Designing a nanobody against a Streptomyces DUF4232 protein

The target was a DUF4232 domain-containing protein from Streptomyces, or possibly one domain of it: MAIEAGSVCTSLTDRRYEVSCGTTAFGDIRYNCTAGQRVRCPRTAAVTLRNVGRIPMAVIVVSGVREGDRRFAPPTALAPGSTVTLRPRPEGGYFFDILVRSVKPGHGVVKVLAVR

The starting nanobody, numbered sequentially along its chain, was: EVQLVESGGGLVQPGGSLRLSCAASGRTSSTGVMAWFRQAPGQEREFVAGIIWSIGYPLYADSVRGRFTNSRDNSKNTLYLQMNSLRAEDTAVYYCAAVGFGFFNLKNLLGRVAYWGQGTLVTVSS

Structure prediction before any mutation:
């Protein structure tokens, strides 16, 4: 399921579970880049999110240097009404996924504003 | 389990207006999005409008933006669709739908519907 501007990630939170905010079957969060399409297969450089809900959220970038090496970044706080731009680590690496979870009881809502 | 009951469909002339209602009951606390879909004969169901239930955030298909307005009444657990400037191509059975929490965009919302109403027919004809 490809992430795009306007995508929404919601959770019925109890703080124990992360929800994936977009993932392709293989590789990039937006582009389904197999080995046979390297010349025409870009990678996602950044995703901008806004917390449009009423509770604080934690966001976790899943990235890596190699296609199968998925690494979970430390959680980034995202307060209600706040915006964050997320990038893979290292930059230019694979941007595999974004996980979100609510930091407090309640319903979490995060909207994708931009994908580059 | 969630039960959805639509009402308000009928026959209306082009340029006219109609208001649909969807009453929700049961375990509605698990609902992330309440939405309207429609289906014309021989076509697949298509998204029309929705609301992210917890915050009242509206979502619209491009074909109805500016003409249709959804809203909610939290005290009655009811979703409304105000349809203005109706056209012949709006003729369809309109379904209320409940979608759980998770990741979506409008292109994949149909496949994520957990509960459907039985539908209400809207006919736009002279």
């Amino acid at each position: 399921m490809a992430i795009e501007a306007g995508s929404v990630c919601t959770s019925l939170t109890d703080r124990r579970y992360e929800v994936s905010c977009g993932t392709t079957a293989f590789g990039d969060i937006r582009y389904n880049c197999t080995a046979g399409q390297r010349v025409r297969c870009p990678r996602t450089a950044a995703v901008t999110l806004r917390n449009v809900g009423r509770i604080p959220m934690a966001v976790i970038v899943v990235s890596g240097v190699r296609e199968g090496d998925r690494r979970f970044a430390p959680p980034t706080a995202l307060a209600p009404g706040s915006t964050v731009t997320l990038r893979p680590r290292p930059e230019g690496g694979y941007f595999f996924d974004i996980l979100v979870r609510s930091v407090k009881p309640g319903h979490g809502v995060v909207k994708v504003l931009a994908v580059r | 389990e969630v039960q959805l009951v639509e009402s308000g469909g009928g026959l209306v002339q082009p340029g006219g207006s109609l208001r649909l209602s969807c009453a929700a009951s049961g375990r509605t606390s698990s609902t992330g999005v309440m939405a309207w879909f429609r289906q014309a004969p021989g076509q697949e169901r298509e998204f029309v409008a929705g609301i992210i239930w917890s915050i009242g955030y509206p979502l619209y298909a491009d074909s109805v933006r500016g003409r249709f307005t959804n809203s909610r009444d939290n005290s009655k657990n009811t979703l409304y669709l105000q349809m203005n400037s109706l056209r012949a191509e709006d003729t369809a059975v309109y379904y209320c739908a409940a979608v759980g929490f998770g990741f979506f965009n409008l292109k994949n919302l149909l496949g994520r519907v957990a509960y459907w109403g039985q539908g209400t027919l809207v006919t736009v004809s002279s």

All structures and changes in binding described here were computed, not measured.

The first round made the binder mutations Tyr57Glu in CDR2 and Phe101Leu and Phe104His in CDR3. The variant was predicted to bind less tightly than the starting nanobody. Neither could be placed reliably on the target, so no contacts explained the difference, and the start remained the working design.

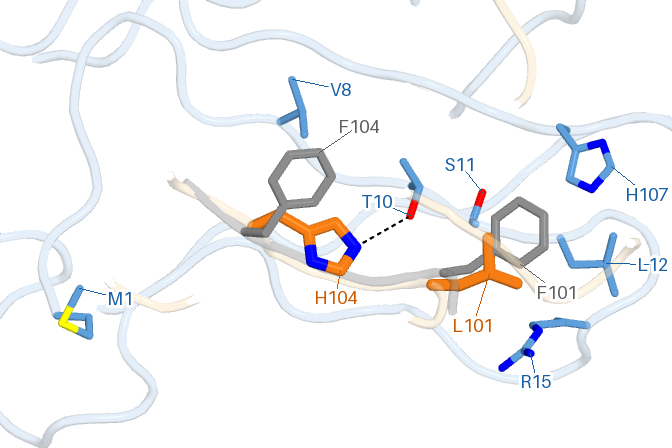
Phe101Leu and Phe104His near target Val8, Thr10 and Leu12, with old side chains in gray, new ones in orange and target residues in blue. Only one of the repeated predictions is pictured each time, with dashes for its possible hydrogen bonds; the discussion ignores those that don't recur across predictions.

Gly102Gln, in CDR3, came next, and predicted binding went down. Replacing glycine adds bulk and restricts the backbone, but with the binding mode still uncertain, neither effect could be blamed.

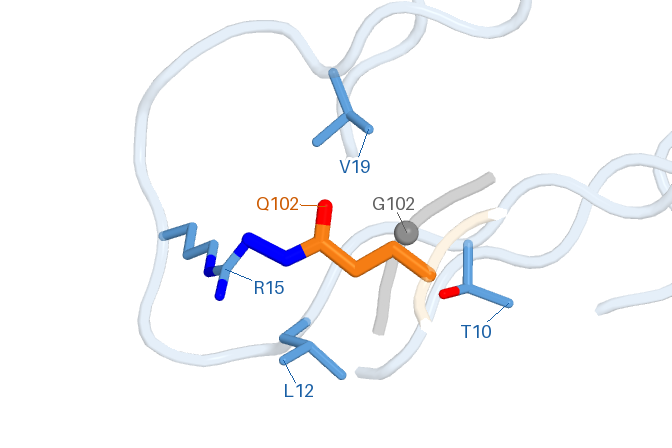
Gly102Gln with target Thr10, Leu12, Arg15 and Val19.

Round three combined Tyr57Ser, Phe101Ile and Ala114Asp, and the predicted effect on binding was positive. A credible pose appeared, with the binder's Ile101 resting against target Thr10, Ser11 and Leu12, where a strand runs into a loop. Ser57 and Asp114 made no consistent contact. That made the branched, hydrophobic isoleucine the likeliest contributor, though the other two could have acted indirectly. All three entered the working design.

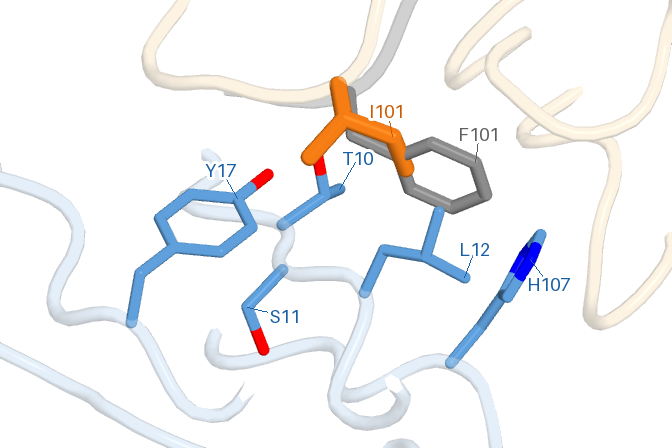
Phe101Ile beside target Thr10, Ser11 and Leu12.

With Thr31Val in CDR1 and Ile101Arg and Asn105Thr in CDR3, the nanobody was predicted to bind far less tightly than the working design, and its pose became uncertain. Binder Thr31 had only grazed target His107, but Asn105 had hydrogen-bonded to the backbone of target Ala2 and lain against Glu4 and Ser7. Threonine may have been too short for that bond, and a long, charged arginine was probably a poor substitute beside target Leu12. The mutations were discarded.

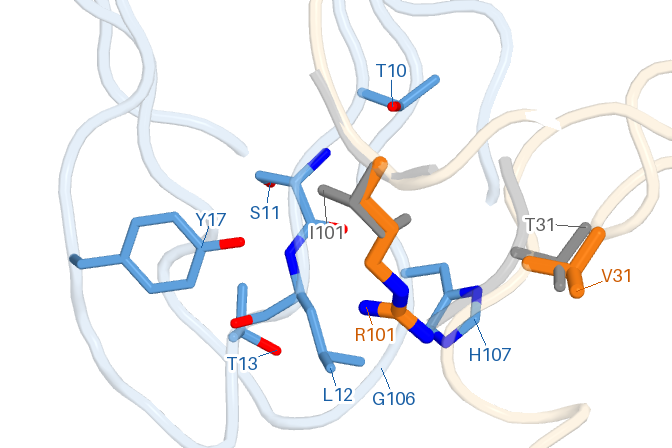
Ile101Arg and Thr31Val, laid onto the earlier design's pose, near target Thr10, Leu12 and His107.

Gly32Ala, alone in CDR1, sent predicted binding sharply upward. The glycine had made no lasting contact, whereas the alanine's methyl group sat against target Thr10. It plausibly filled a small gap, and it may also have stiffened the loop. Ala32 was carried forward.

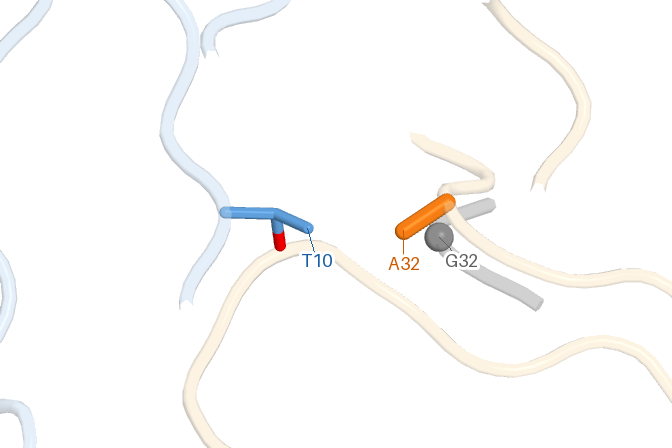
Gly32Ala next to target Thr10.

Round six introduced Thr31Ile, Ala32Thr and Phe103Tyr, with a strongly negative effect on predicted binding. The model no longer settled on a pose. Binder Phe103 had nestled among target Ile3, Ser7, Cys9, Cys21 and Gly22, a largely nonpolar patch where an added hydroxyl might find neither room nor a partner. Threonine could equally have crowded the spot that Ala32 filled against target Thr10. The working design was unchanged.

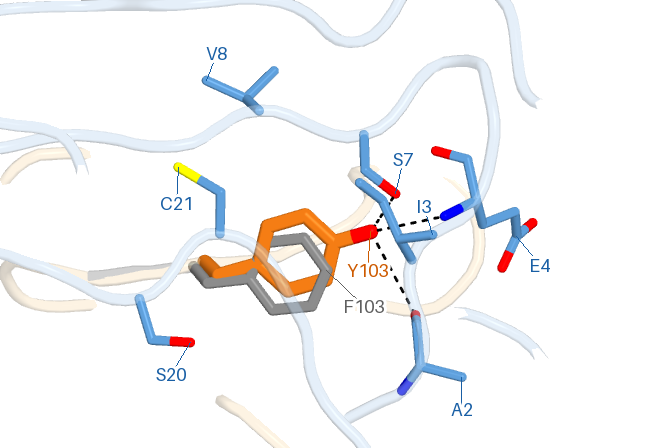
Phe103Tyr among target Ile3, Ser7, Ser20 and Cys21.

The Ile55Val, Ile101Leu and Phe104Tyr variant was expected to bind much more weakly than the working design, and it could not be placed with confidence. In CDR2, Ile55 had covered target Val52 and Val109, and valine would offer them less surface. Leucine changed the branching at 101, while tyrosine added a hydroxyl to a ring that had lain on target Val8. Each mutation was conservative, so their joint cost suggested a close fit at one or more of these sites.

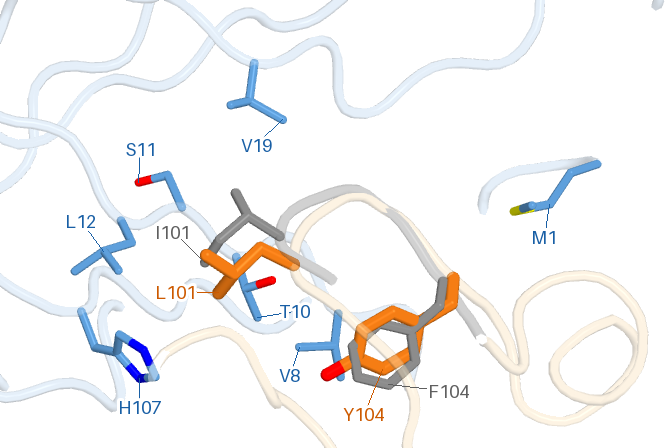
Ile101Leu and Phe104Tyr with target Val8, Thr10, Ser11 and Leu12.

Ile101Thr, Phe103Ser and Asn108Asp followed, and computed binding fell steeply, again without a dependable pose. Two hydrophobic side chains that had made broad contact became small and polar, and binder position 108, which had leaned on target Met1, acquired a charge. Lost nonpolar packing was the simplest reading, although the shares could not be separated.

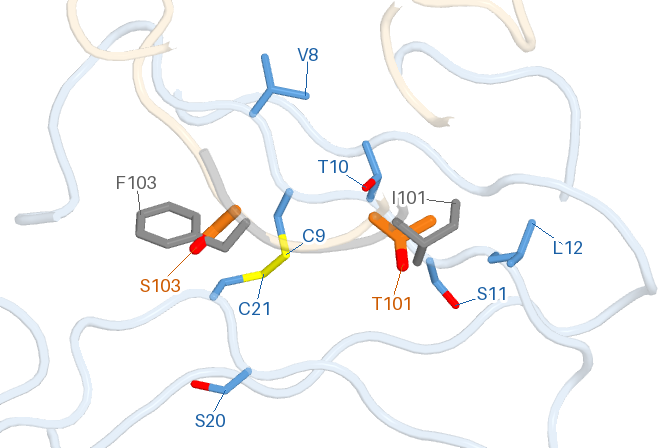
Phe103Ser and Ile101Thr near target Cys9, Thr10, Leu12 and Cys21.

In round nine, the predicted effect of Phe104Val and Lys107Tyr was strongly negative, and no clear binding mode remained. Binder Phe104 had both covered target Val8 and formed a main-chain hydrogen bond with it. Valine could in principle keep the bond but would offer less cover. Tyrosine could not reproduce the salt bridge between binder Lys107 and target Glu4. Both mutations were dropped.

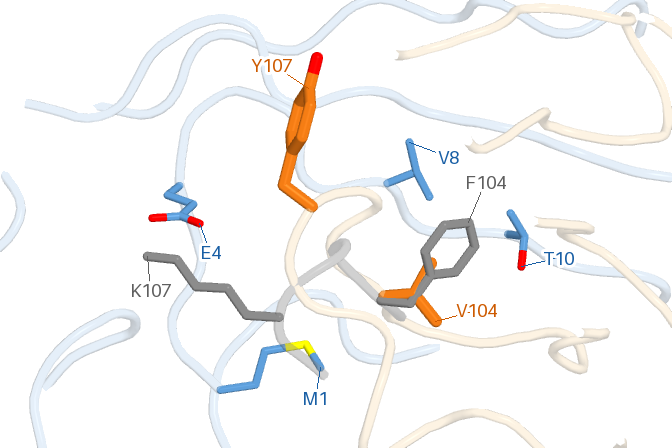
Phe104Val and Lys107Tyr with target Glu4 and Val8.

The complex carrying Thr31Ile, Ile101Phe and Lys107Gly was predicted to be less tight than that of the working design. Here the pose survived. Binder Ile31 only brushed target His107, as threonine had, and Phe101 met the same residues as isoleucine. Gly107 gave up the salt bridge to target Glu4, and binder Ala32 lost touch with Thr10. New contacts from binder Asn105 to target Met1 and Glu4 apparently did not compensate. The salt bridge thus looked useful, but was not required for a pose.

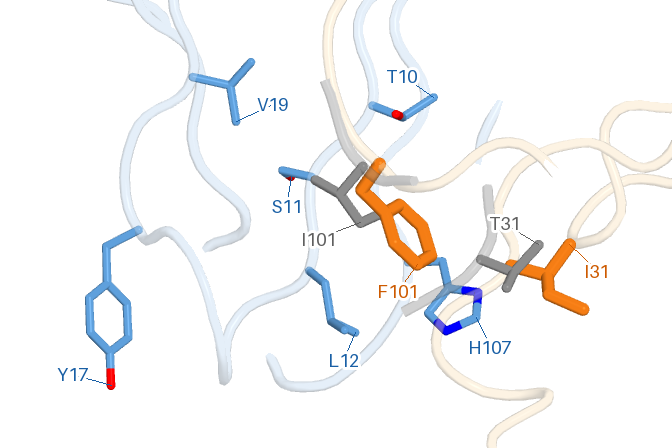
Ile101Phe and Thr31Ile near target Thr10, Leu12 and His107.

With Ile52Phe, Phe104Leu and Lys107Arg, predicted binding dropped a long way and the placement became unreliable. Binder Ile52, in CDR2, had packed against target Val8 and Val109, where a rigid ring may have been too bulky. Leucine removed the aromatic face at 104, and arginine kept the charge facing target Glu4 but altered its shape. Any of the three could have contributed, and none was kept.

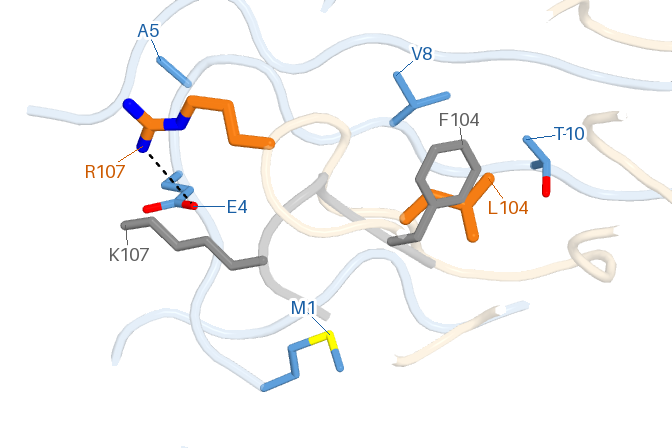
Phe104Leu and Lys107Arg with target Met1, Glu4 and Val8.

Round twelve tested Gly100Ala, Phe104Lys and Asn105Tyr, whose computed effect was also strongly negative, leaving no trustworthy pose. Binder Gly100 had made only a glancing contact with target Thr10. More plausibly, the trouble lay in putting a charge beside the hydrophobic target Val8, or in replacing the asparagine that bonded to the backbone of target Ala2 with a large ring.

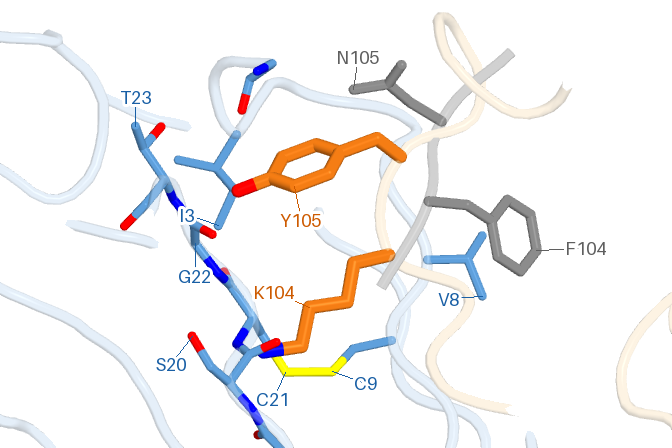
Phe104Lys and Asn105Tyr, laid onto the earlier design's pose, near target Met1, Ile3, Val8 and Cys21.

The variant with Ser29Tyr in CDR1 and Asn108Gly in CDR3 was predicted to bind more tightly than the working design. Binder residue 29 kept its backbone hydrogen bond to target His107, and the new ring added packing against both His107 and Leu12. Gly108 retained only a light touch on target Met1, while binder Asn105 gained contact there. The extra surface covered by tyrosine was an appealing explanation, but the two mutations were not tested apart. Both joined the working design.

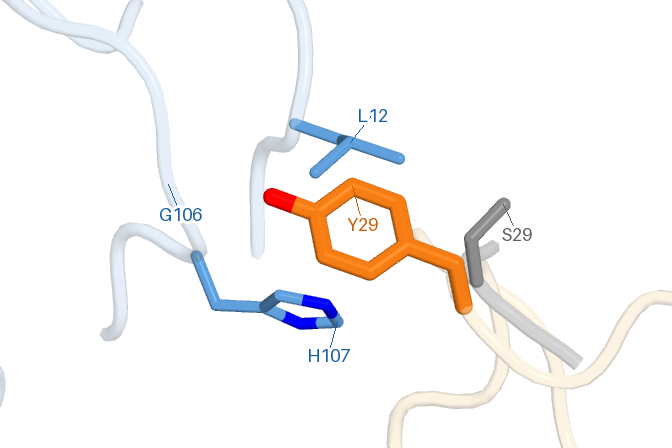
Ser29Tyr beside target Leu12, Gly106 and His107.

Ile101Phe was then made on its own, and predicted binding declined. The ring still reached target Thr10 and Leu12 but no longer Ser11, and binder Arg72 came close to target Arg54, pairing like charges. Since Phe101 had kept the Ser11 contact in round ten, that loss was unlikely to be the whole story. The compact isoleucine seemed simply to fit this surface better, and it stayed.

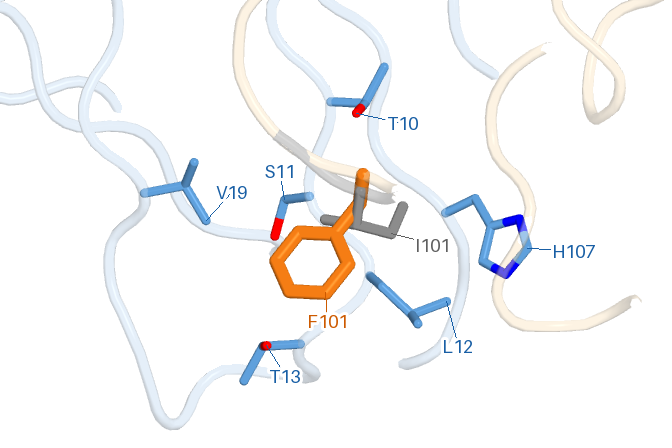
Ile101Phe with target Thr10, Ser11 and Leu12.

The predicted effect of Phe103Asn, another single mutation, was strongly negative. Phenylalanine had spanned target Met1, Ile3, Ser7, Cys9, Cys21 and Gly22. Asparagine held on to just the cysteines and formed a hydrogen bond to the backbone of Ser20, while binder Arg112 lost its contact with target Met1. A new polar bond was apparently a poor exchange for broad hydrophobic burial, and Phe103 was retained.

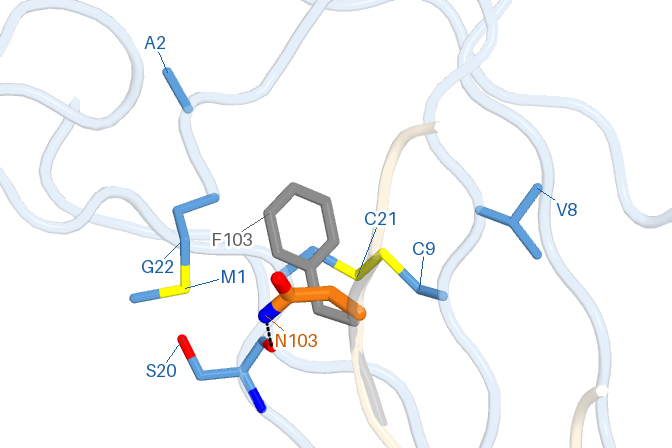
Phe103Asn among target Met1, Cys9, Ser20 and Cys21.

With Tyr29Leu and Phe103Ile, the nanobody was predicted to bind far less tightly than the working design. Binder Leu29 preserved the backbone bond to target His107 but lost the packing on His107 and Leu12. Ile103 still met target Ile3, Ser7, Cys9 and Cys21 but fell short of Met1 and Gly22, and binder Arg72 again approached target Arg54. Both new residues were hydrophobic, which suggested that the size and shape of at least one of the rings mattered too.

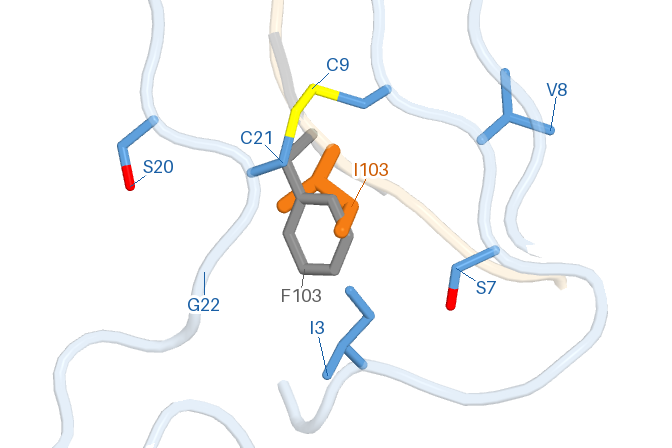
Phe103Ile among target Ile3, Ser7, Cys9 and Cys21.

The best design overall was the one from round thirteen, carrying Ser29Tyr, Gly32Ala, Tyr57Ser, Phe101Ile, Asn108Gly and Ala114Asp. It was predicted to bind far better than the start, with an interface modelled at moderate confidence.

Its sequence was: EVQLVESGGGLVQPGGSLRLSCAASGRTYSTAVMAWFRQAPGQEREFVAGIIWSIGSPLYADSVRGRFTNSRDNSKNTLYLQMNSLRAEDTAVYYCAAVGIGFFNLKGLLGRVDYWGQGTLVTVSS

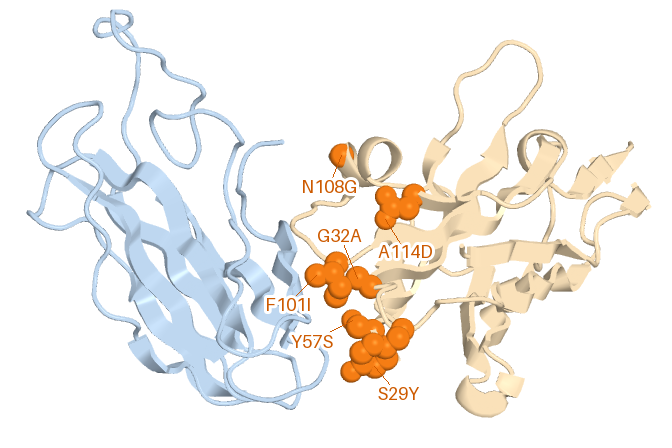
The final complex, with the target in pale blue, the binder in pale orange and side chains that differ from the start as orange spheres.

The predictions favored a binder that laid CDR3 along the target strand from Ser7 to Ser11, with main-chain hydrogen bonds from Gly102 to target Thr10 and from Phe104 to target Val8. Single mutations supported a large, nonpolar Phe103 in the patch around target Ile3, Cys9 and Cys21, isoleucine over phenylalanine at 101 beside target Leu12, and alanine over glycine at 32 against target Thr10.

Less directly, they favored an aromatic Tyr29 against target Leu12 and His107, Phe104 over target Val8, and aliphatic Ile52 and Ile55 on the patch formed by target Val8, Val52 and Val109. Toward the target's N-terminus, the preferred design used Asn105 to bond to the backbone of Ala2 and a positive Lys107 to pair with Glu4. The changes to avoid, on these predictions, were shrinking Phe103, placing polar or charged side chains at binder positions 101, 103 or 104, and swapping several well-packed residues at once, even for close relatives.